# Designing a minibinder against a DUF4351 protein

The target was a DUF4351 domain-containing protein from a Myxococcales bacterium, possibly a single domain of the full protein. The site lay on helices in its C-terminal half, where nonpolar side chains sit among charged and small polar ones.

Target sequence: MLAETLGNILDERHEKGREEGLQEGEARGIAKGREEGREEGEARGIAKGREEGLLKGLQKGEARGIAKGRVEGALSSLLKLVEMKFGTIGEADKERLAQLDSDQVTRALSRILTANTLADIF

Starting binder, 75 residues: SNFEFVKIALLAIYKLLKNDPEALKRAKEDFAEFIEIAEEGDFSEENRELLKELKKAIKAEDIEKVLEILEKLVA

Here is the predicted structure of the unmutated complex.
């Protein structure tokens, strides 16, 4: 559900050829030949999710792609926390979460333990 | 509520700080407050001690210590 949910948000941009190509090539190229610890879960997420998995909201130019890569791992965990606490959320809310920057993710994480509604973490 | 939820949140914080260490300085009070709330959970004595040390390291803005402790908590 979570990965499928994130995939839906990211699929909206996938019609761009870049998204499709990066989804397959990055996942294979990065995972191949590497030992992958838990810290590599974020690198694997970047490889797989740049076009499809978790990084759809990060598809602006290379500079923004690098900035979005910095929060990609935290965003996937934040979305998991949101779904554990509030259940399945709508696509507009998933899109809003996918666009959070580092400071906004930090704020959401600081609030998630006490939040009563999804709105409380923005 | 249980440590699994807190652990996922700590993992998110770890990932964020690993890739943006300056966020520790910008959000020190927010992270410390998170830890204070998390300490109320039902955890092992070892994890409680690690959370206590983590809060102290956060307040000291000791990023290397913060990352070290987070790795132990999310392992």
């Amino acid at each position: 559900m979570l990965a499928e949910t994130l995939g839906n948000i990211l699929d909206e941009r996938h019609e761009k050829g870049r998204e499709e190509g990066l989804q397959e090539g990055e996942a294979r190229g990065i995972a191949k030949g590497r030992e992958e610890g838990r810290e590599e879960g974020e690198a694997r997420g970047i490889a797989k999710g740049r076009e499809e998995g978790l990084l759809k909201g990060l598809q602006k130019g290379e500079a923004r792609g690098i900035a979005k890569g910095r929060v990609e791992g935290a965003l996937s965990s934040l979305l998991k926390l949101v779904e554990m606490k509030f259940g399945t959320i709508g696509e507009a809310d998933k899109e809003r979460l996918a666009q959070l920057d580092s400071d906004q993710v930090t704020r959401a994480l600081s609030r998630i333990l006490t939040a009563n509604t999804l709105a409380d973490i923005f | 509520s249980n440590f699994e939820f807190v652990k996922i949140a700590l993992l998110a914080i770890y990932k964020l700080l690993k890739n943006d260490p300056e966020a520790l300085k910008r959000a020190k009070e927010d992270f410390a407050e998170f830890i204070e709330i998390a300490e109320e959970g039902d955890f092992s004595e070892e994890n409680r001690e690690l959370l206590k040390e983590l809060k102290k390291a956060i307040k000291a803005e000791d990023i290397e210590k913060v990352l070290e402790i987070l790795e132990k908590l999310v392992a």

All structures and changes in binding described here are a computer model's predictions, not laboratory observations.

At the start, the binder's first helix lay against target residues from Arg70 to Lys85, while its second ran along Asp103 to Thr114. Each round mutated the incumbent, the best binder up to that point.

## Round 1: F5Y, K15R, N19Q, D20R

With F5Y, K15R, N19Q and D20R, predicted affinity decreased sharply. Binder Phe5 had sat against the target's Leu81, Met84, Lys85, Ile112 and Leu113, a largely nonpolar patch that may not welcome a hydroxyl. Binder Lys15 and Asp20 had hydrogen-bonded to target Ser77 and Ser102, and binder Asn19 had touched target Arg70. The variant could not be placed reliably, and no single mutation could be blamed.

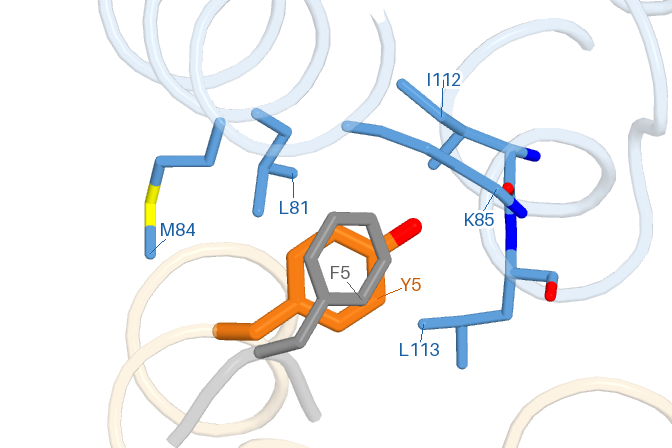
F5Y near target Leu81, Met84 and Leu113, with the old side chain gray, the new one orange and target residues blue. In every panel, a dashed line is a polar contact in that particular model; the description keeps to bonds found in a majority of the models.

## Round 2: F5M, D30K, A38E, L51I

The combination F5M, D30K, A38E and L51I came out far behind in the prediction. Binder Met5 kept target Leu81, Lys85 and Leu113 but missed Met84 and Ile112. Binder position 30 traded target Ser110 for Thr106, and its new positive charge may have been unwelcome near target Arg107 and Arg111. On the binder's side, Glu38 leaned on target Leu113 as Ile37 lost it, while position 51 stayed outside the interface.

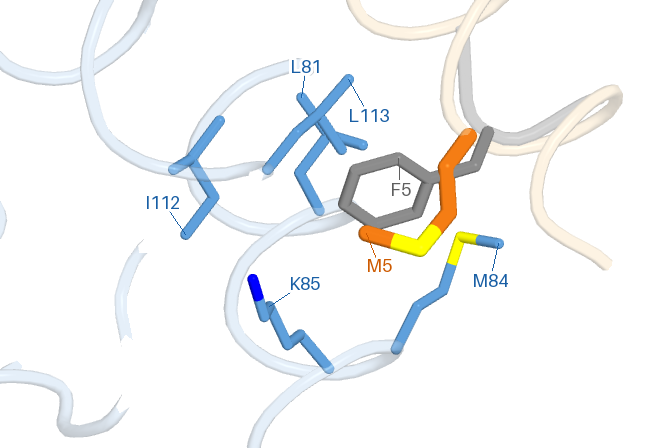
F5M with target Leu81, Met84, Lys85, Ile112 and Leu113.

## Round 3: L11F, K15Y, K18M, R26K

A binder carrying L11F, K15Y, K18M and R26K ranked much lower. No dependable complex emerged. Binder Leu11 and Lys15 had both been near target Ser77, where aromatic rings might be crowded, and Lys18 had made no lasting contact. Binder Arg26 had formed a salt bridge with target Asp103, which lysine might reproduce imperfectly.

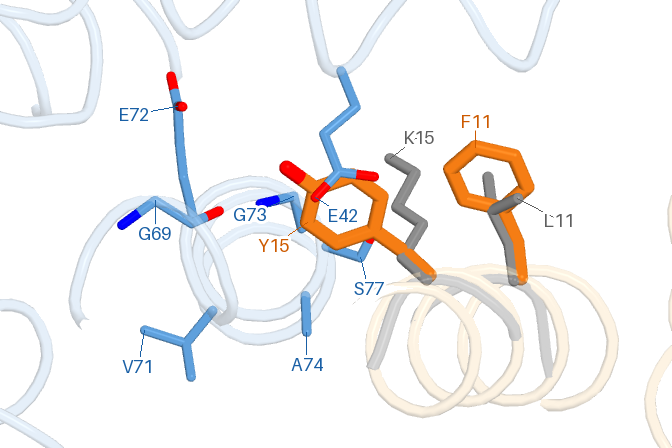
K15Y and L11F overlaid on the earlier pose, near target Gly73, Ala74 and Ser77.

## Round 4: R26M

R26M alone was expected to hurt greatly, and it left the binding position uncertain. Methionine is long and flexible like arginine but uncharged, so losing the salt bridge to target Asp103 was the likely cause.

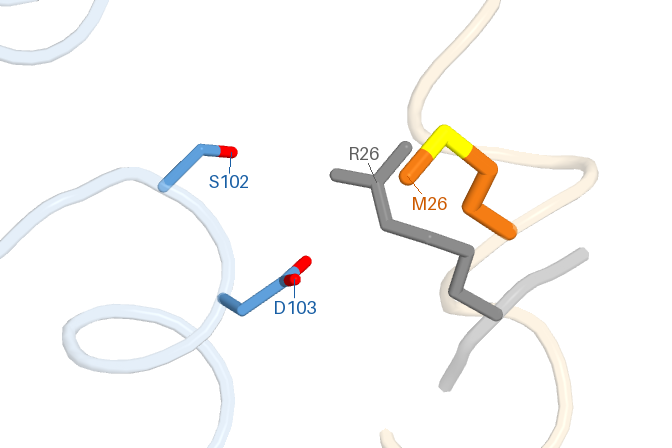
R26M beside target Ser102 and Asp103.

## Round 5: D20N

Predicted affinity fell steeply with D20N. Binder Asp20, in the loop between the first two helices, had hydrogen-bonded to target Ser102. Asn20 instead bonded to the backbone of target Arg70, and the binder shifted. Removing a charge, even with little change in size, apparently favored a poorer placement.

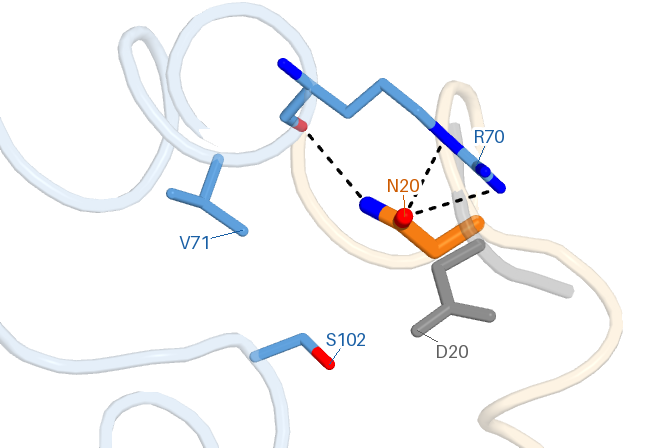
D20N with target Arg70, Val71 and Ser102.

## Round 6: F5M, K18E, D30E

Together, F5M, K18E and D30E came out ahead in the prediction, and this variant became the incumbent. Binder Met5 rested on target Leu81, Met84 and Lys85, while binder Val6 picked up target Leu113 and binder Ala9 lost target Leu81. Binder Glu18 had no regular partner, and Glu30 only grazed target Thr106, Arg107 and Ser110.

The added negative charge may have suited this arginine-rich site, but the contacts did not single out a cause. F5M had also been part of the losing set in round 2.

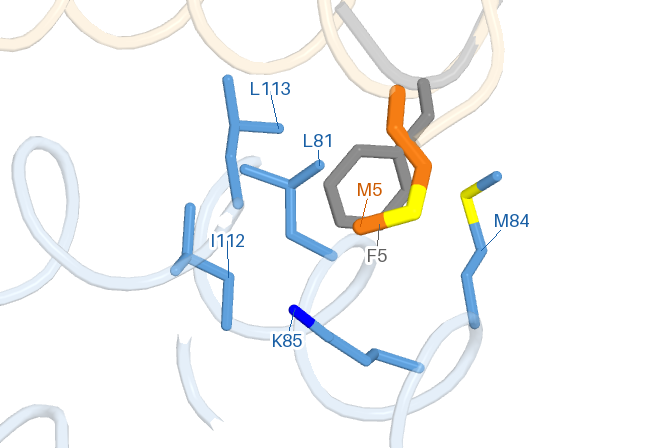
F5M among target Leu81, Met84, Lys85, Ile112 and Leu113.

## Round 7: E4F

E4F ranked far below the incumbent and gave no trustworthy pose. Binder Glu4 had lain against target Met84, close to Lys80. A ring might seem a good partner for methionine, but glutamate's slimmer shape or its charge may have mattered more.

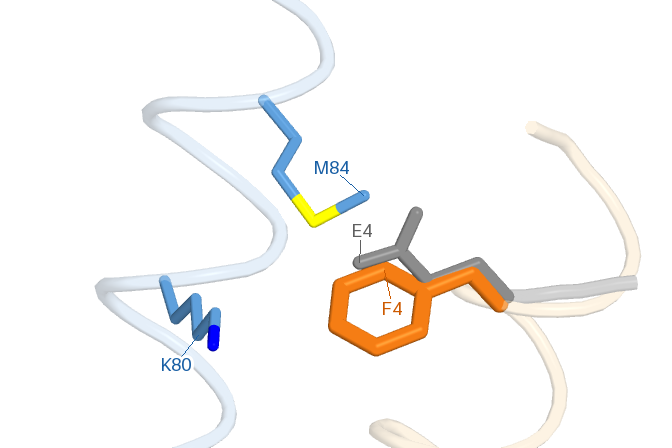
E4F superimposed on the earlier pose, beside target Lys80 and Met84.

## Round 8: E4Q, K15L, I37Q

The set E4Q, K15L and I37Q brought a large decrease in predicted affinity. It removed the charge beside target Met84 and the hydrogen bond to target Ser77, and made polar the isoleucine that had covered target Leu113 and Thr114. With no credible complex to inspect, these effects could not be separated.

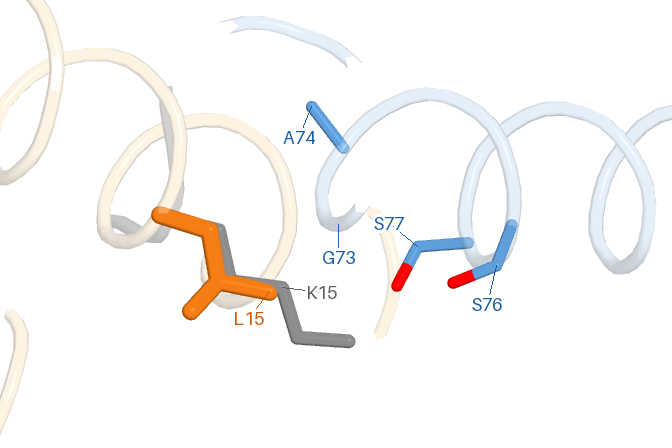
K15L overlaid on the earlier pose, with target Gly73, Ala74 and Ser77.

## Round 9: S1F, A12I, F31N

S1F, A12I and F31N were expected to hurt substantially, and the variant found no clear placement. Binder Ser1 had been off the interface. Binder Ala12 had fitted against target Leu109, where a branched side chain might not have room, and Asn31 offered less nonpolar surface than the phenylalanine that had met target Thr106.

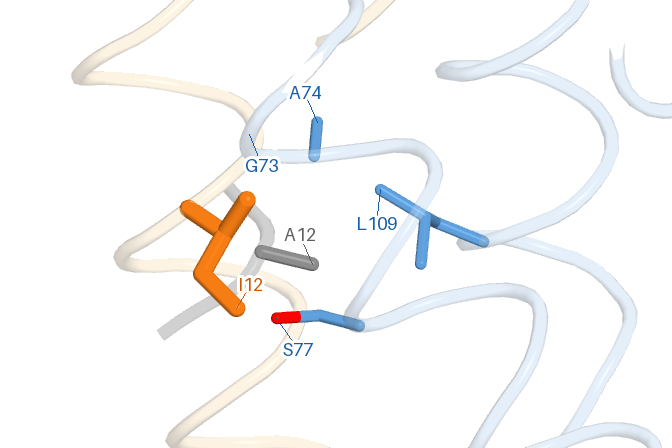
A12I set onto the earlier pose, near target Ala74, Ser77 and Leu109.

## Round 10: R26Y

With R26Y the binder fell far behind in the prediction, again without a reliable pose. Tyrosine can donate a hydrogen bond but cannot form a salt bridge with target Asp103. Alongside round 4, this suggested that the position needed arginine's charge.

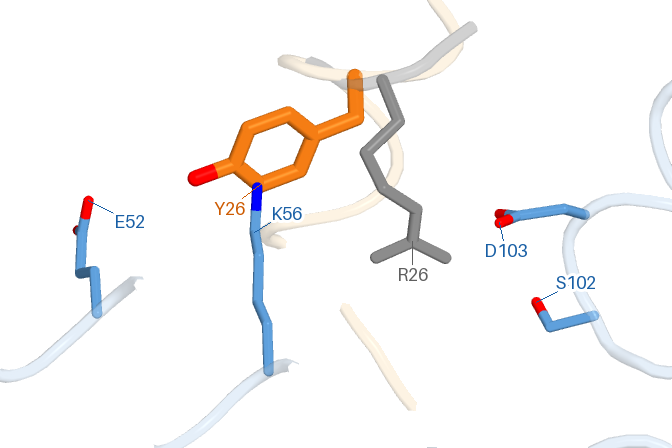
R26Y near target Ser102 and Asp103.

## Round 11: E30V

E30V lowered predicted affinity considerably. Binder Val30, like the glutamate, only brushed target Thr106 and Ser110. Binder Met5 gained target Leu113 and binder Ala12 gained target Ala74, but binder Ala27 lost target Thr106. These small shifts hardly explained the drop. Lost charge or valine's weaker helix preference may have contributed.

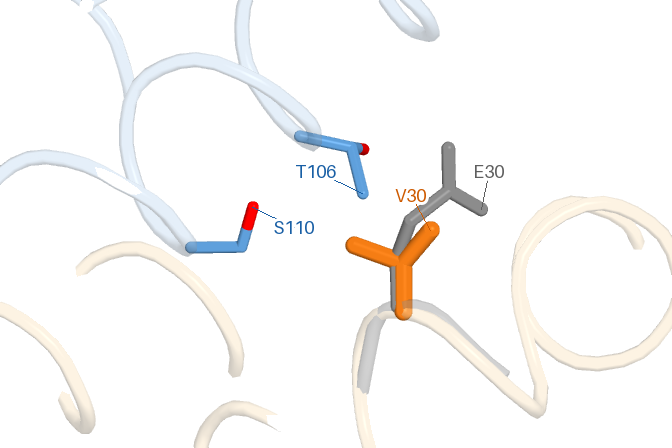
E30V with target Thr106 and Ser110, the old binder overlaid on the new pose.

## Round 12: E30I

E30I also ranked much lower. Binder Ile30 did settle against target Thr106, and binder Met5 reached target Leu113, but binder Ala27 again lost its threonine contact. Extra nonpolar contact seemingly could not replace an acidic, helix-friendly side chain.

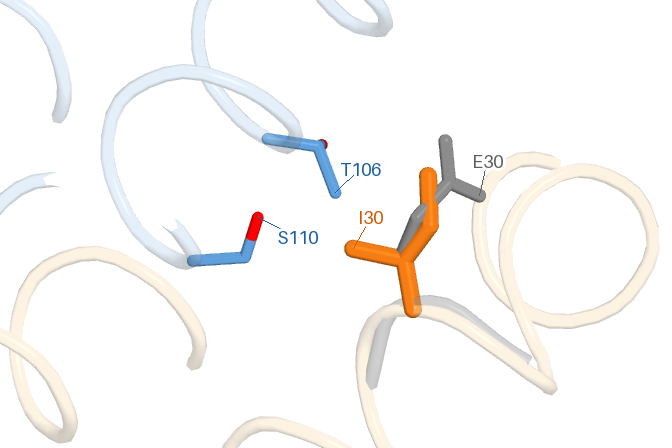
E30I beside target Thr106 and Ser110, the old binder superimposed on the new pose.

## Round 13: A27N

Predicted affinity increased with A27N, which was carried forward. Binder Asn27 kept alanine's contact with target Thr106 and added a hydrogen bond to target Asp103, already the partner of binder Arg26. Binder Ala12 also gained target Ala74. The amide probably helped by giving that carboxylate a further donor without sacrificing packing.

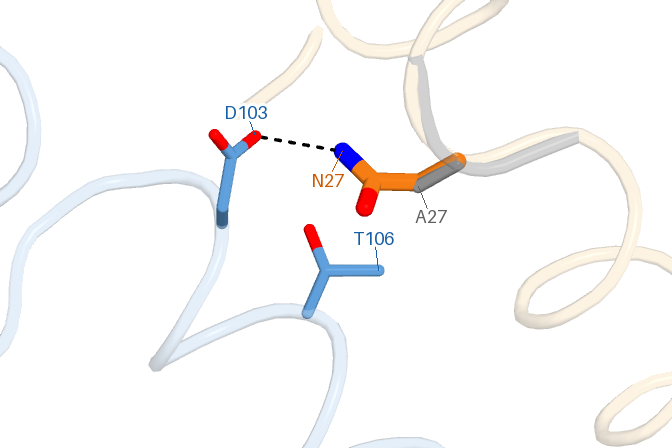
A27N with target Asp103 and Thr106, the old binder laid over the new pose.

## Round 14: K15L

On its own, K15L came out far behind in the prediction. Binder Lys15 had touched target Gly73 and hydrogen-bonded to Ser77, whereas Leu15 lay against target Arg70, Gly73 and Ala74. The binder shifted: its Glu18 formed a salt bridge with target Arg70 and its Met5 met target Met84, but its Asp20 released target Ser102. In this setting, the new contacts apparently did not make up for the lost hydrogen bonds.

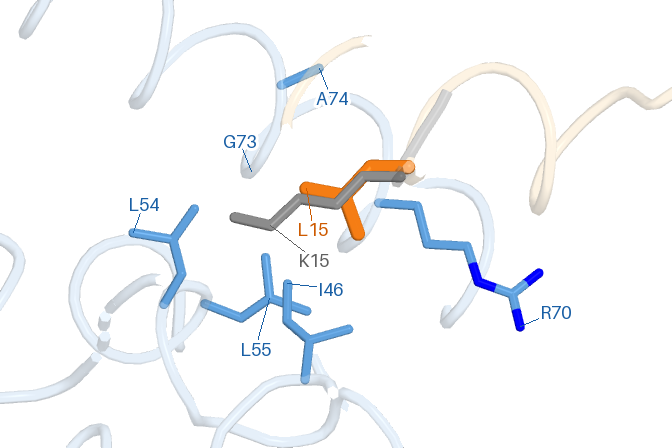
K15L with target Arg70, Gly73 and Ala74, the old binder overlaid on the new pose.

## Round 15: A12G, K15L, A23L, F31L

The variant with A12G, K15L, A23L and F31L ranked higher and became the incumbent. Binder Leu15 made the same contacts as in round 14, and the bond from binder Asp20 to target Ser102 was again lost. This time, binder Gly12 only skimmed target Ala74 and Leu109, where alanine had packed, and binder Ile13 reached target Leu109. Binder Leu23 covered target Ser102 and Asp103, which alanine had scarcely reached. Binder Leu31 kept target Thr106, binder Leu16 joined it there, and binder Glu18 met target Arg70.

Smaller side chains at 12 and 31 may have let the helices reseat around the added leucines. No mutation could be credited separately, but the effect of K15L evidently depended on its company.

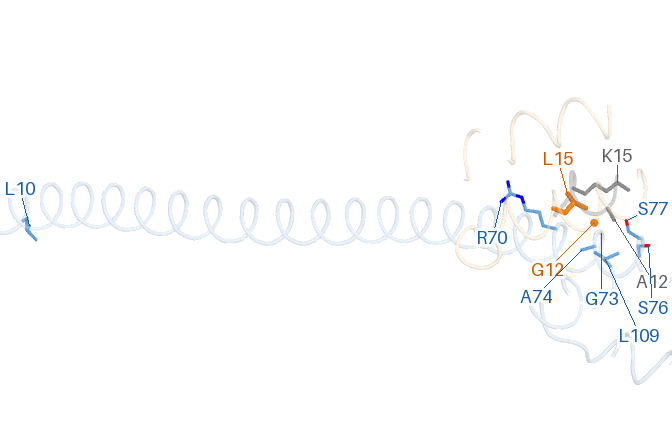
K15L and A12G near target Arg70, Gly73, Ala74, Ser77 and Leu109.

## Round 16: E4D, L23A, E30F

E4D, L23A and E30F together were expected to hurt badly. The shorter binder Asp4 lost target Met84, and binder Ala23 gave up target Ser102 and scarcely reached Asp103. Binder Glu30 had by now formed a salt bridge with target Arg111, which Phe30 exchanged for contact with target Arg107. Each loss plausibly contributed.

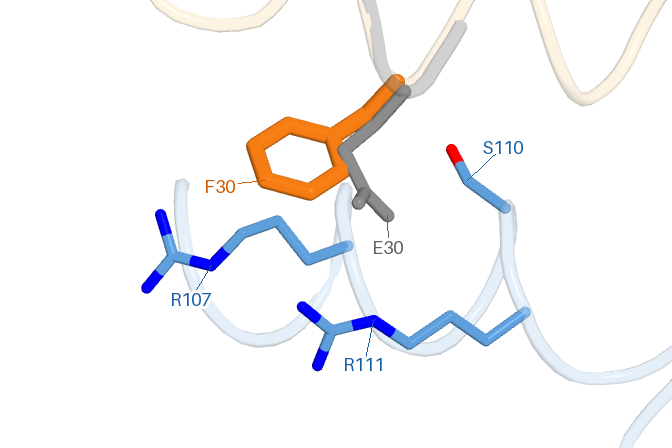
E30F with target Arg107, Ser110 and Arg111.

## The final design

The best design came from round 15 and carried F5M, A12G, K15L, K18E, A23L, A27N, D30E and F31L. It ranked far above the start in predicted affinity, with a confidently modelled interface.

Final binder: SNFEMVKIALLGIYLLLENDPELLKRNKEELAEFIEIAEEGDFSEENRELLKELKKAIKAEDIEKVLEILEKLVA

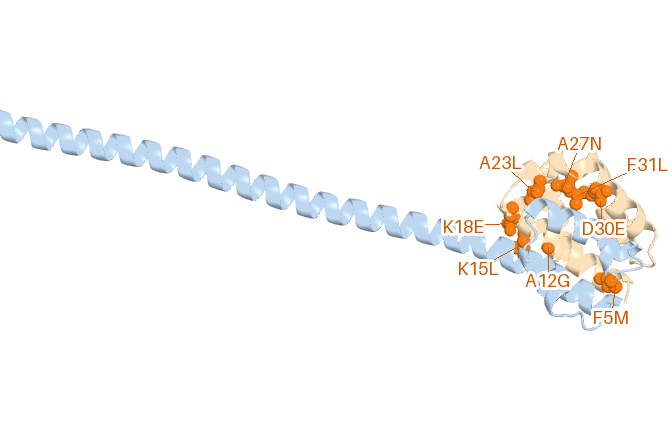
The final complex, with the target pale blue, the binder pale orange and side chains that differ from the start as orange spheres.

## What this target wants

The predictions favored a nonpolar core. Binder Met5, Val6, Ile8, Phe34 and Ile37 covered the target surface around Leu81, Met84, Leu113 and Thr114, while binder Ile13, Leu16, Leu23 and Leu31 covered the stretch from target Ser102 to Leu109. Several of these positions were never varied, so their roles rest on modelled contacts alone.

Around that core, the predictions favored matched polar partners: binder Arg26 and Asn27 for target Asp103, and binder Glu4 beside target Met84. Binder Glu30 paired with target Arg111 and binder Glu18 with target Arg70, though neither was introduced alone.

They argued against uncharged replacements for binder Arg26, a ring at position 4, branched nonpolar residues at 30 and, in the starting design, asparagine at 20. Leucine at binder position 15 was favored only together with glycine at 12 and leucines at 23 and 31, so those changes are best kept as a set.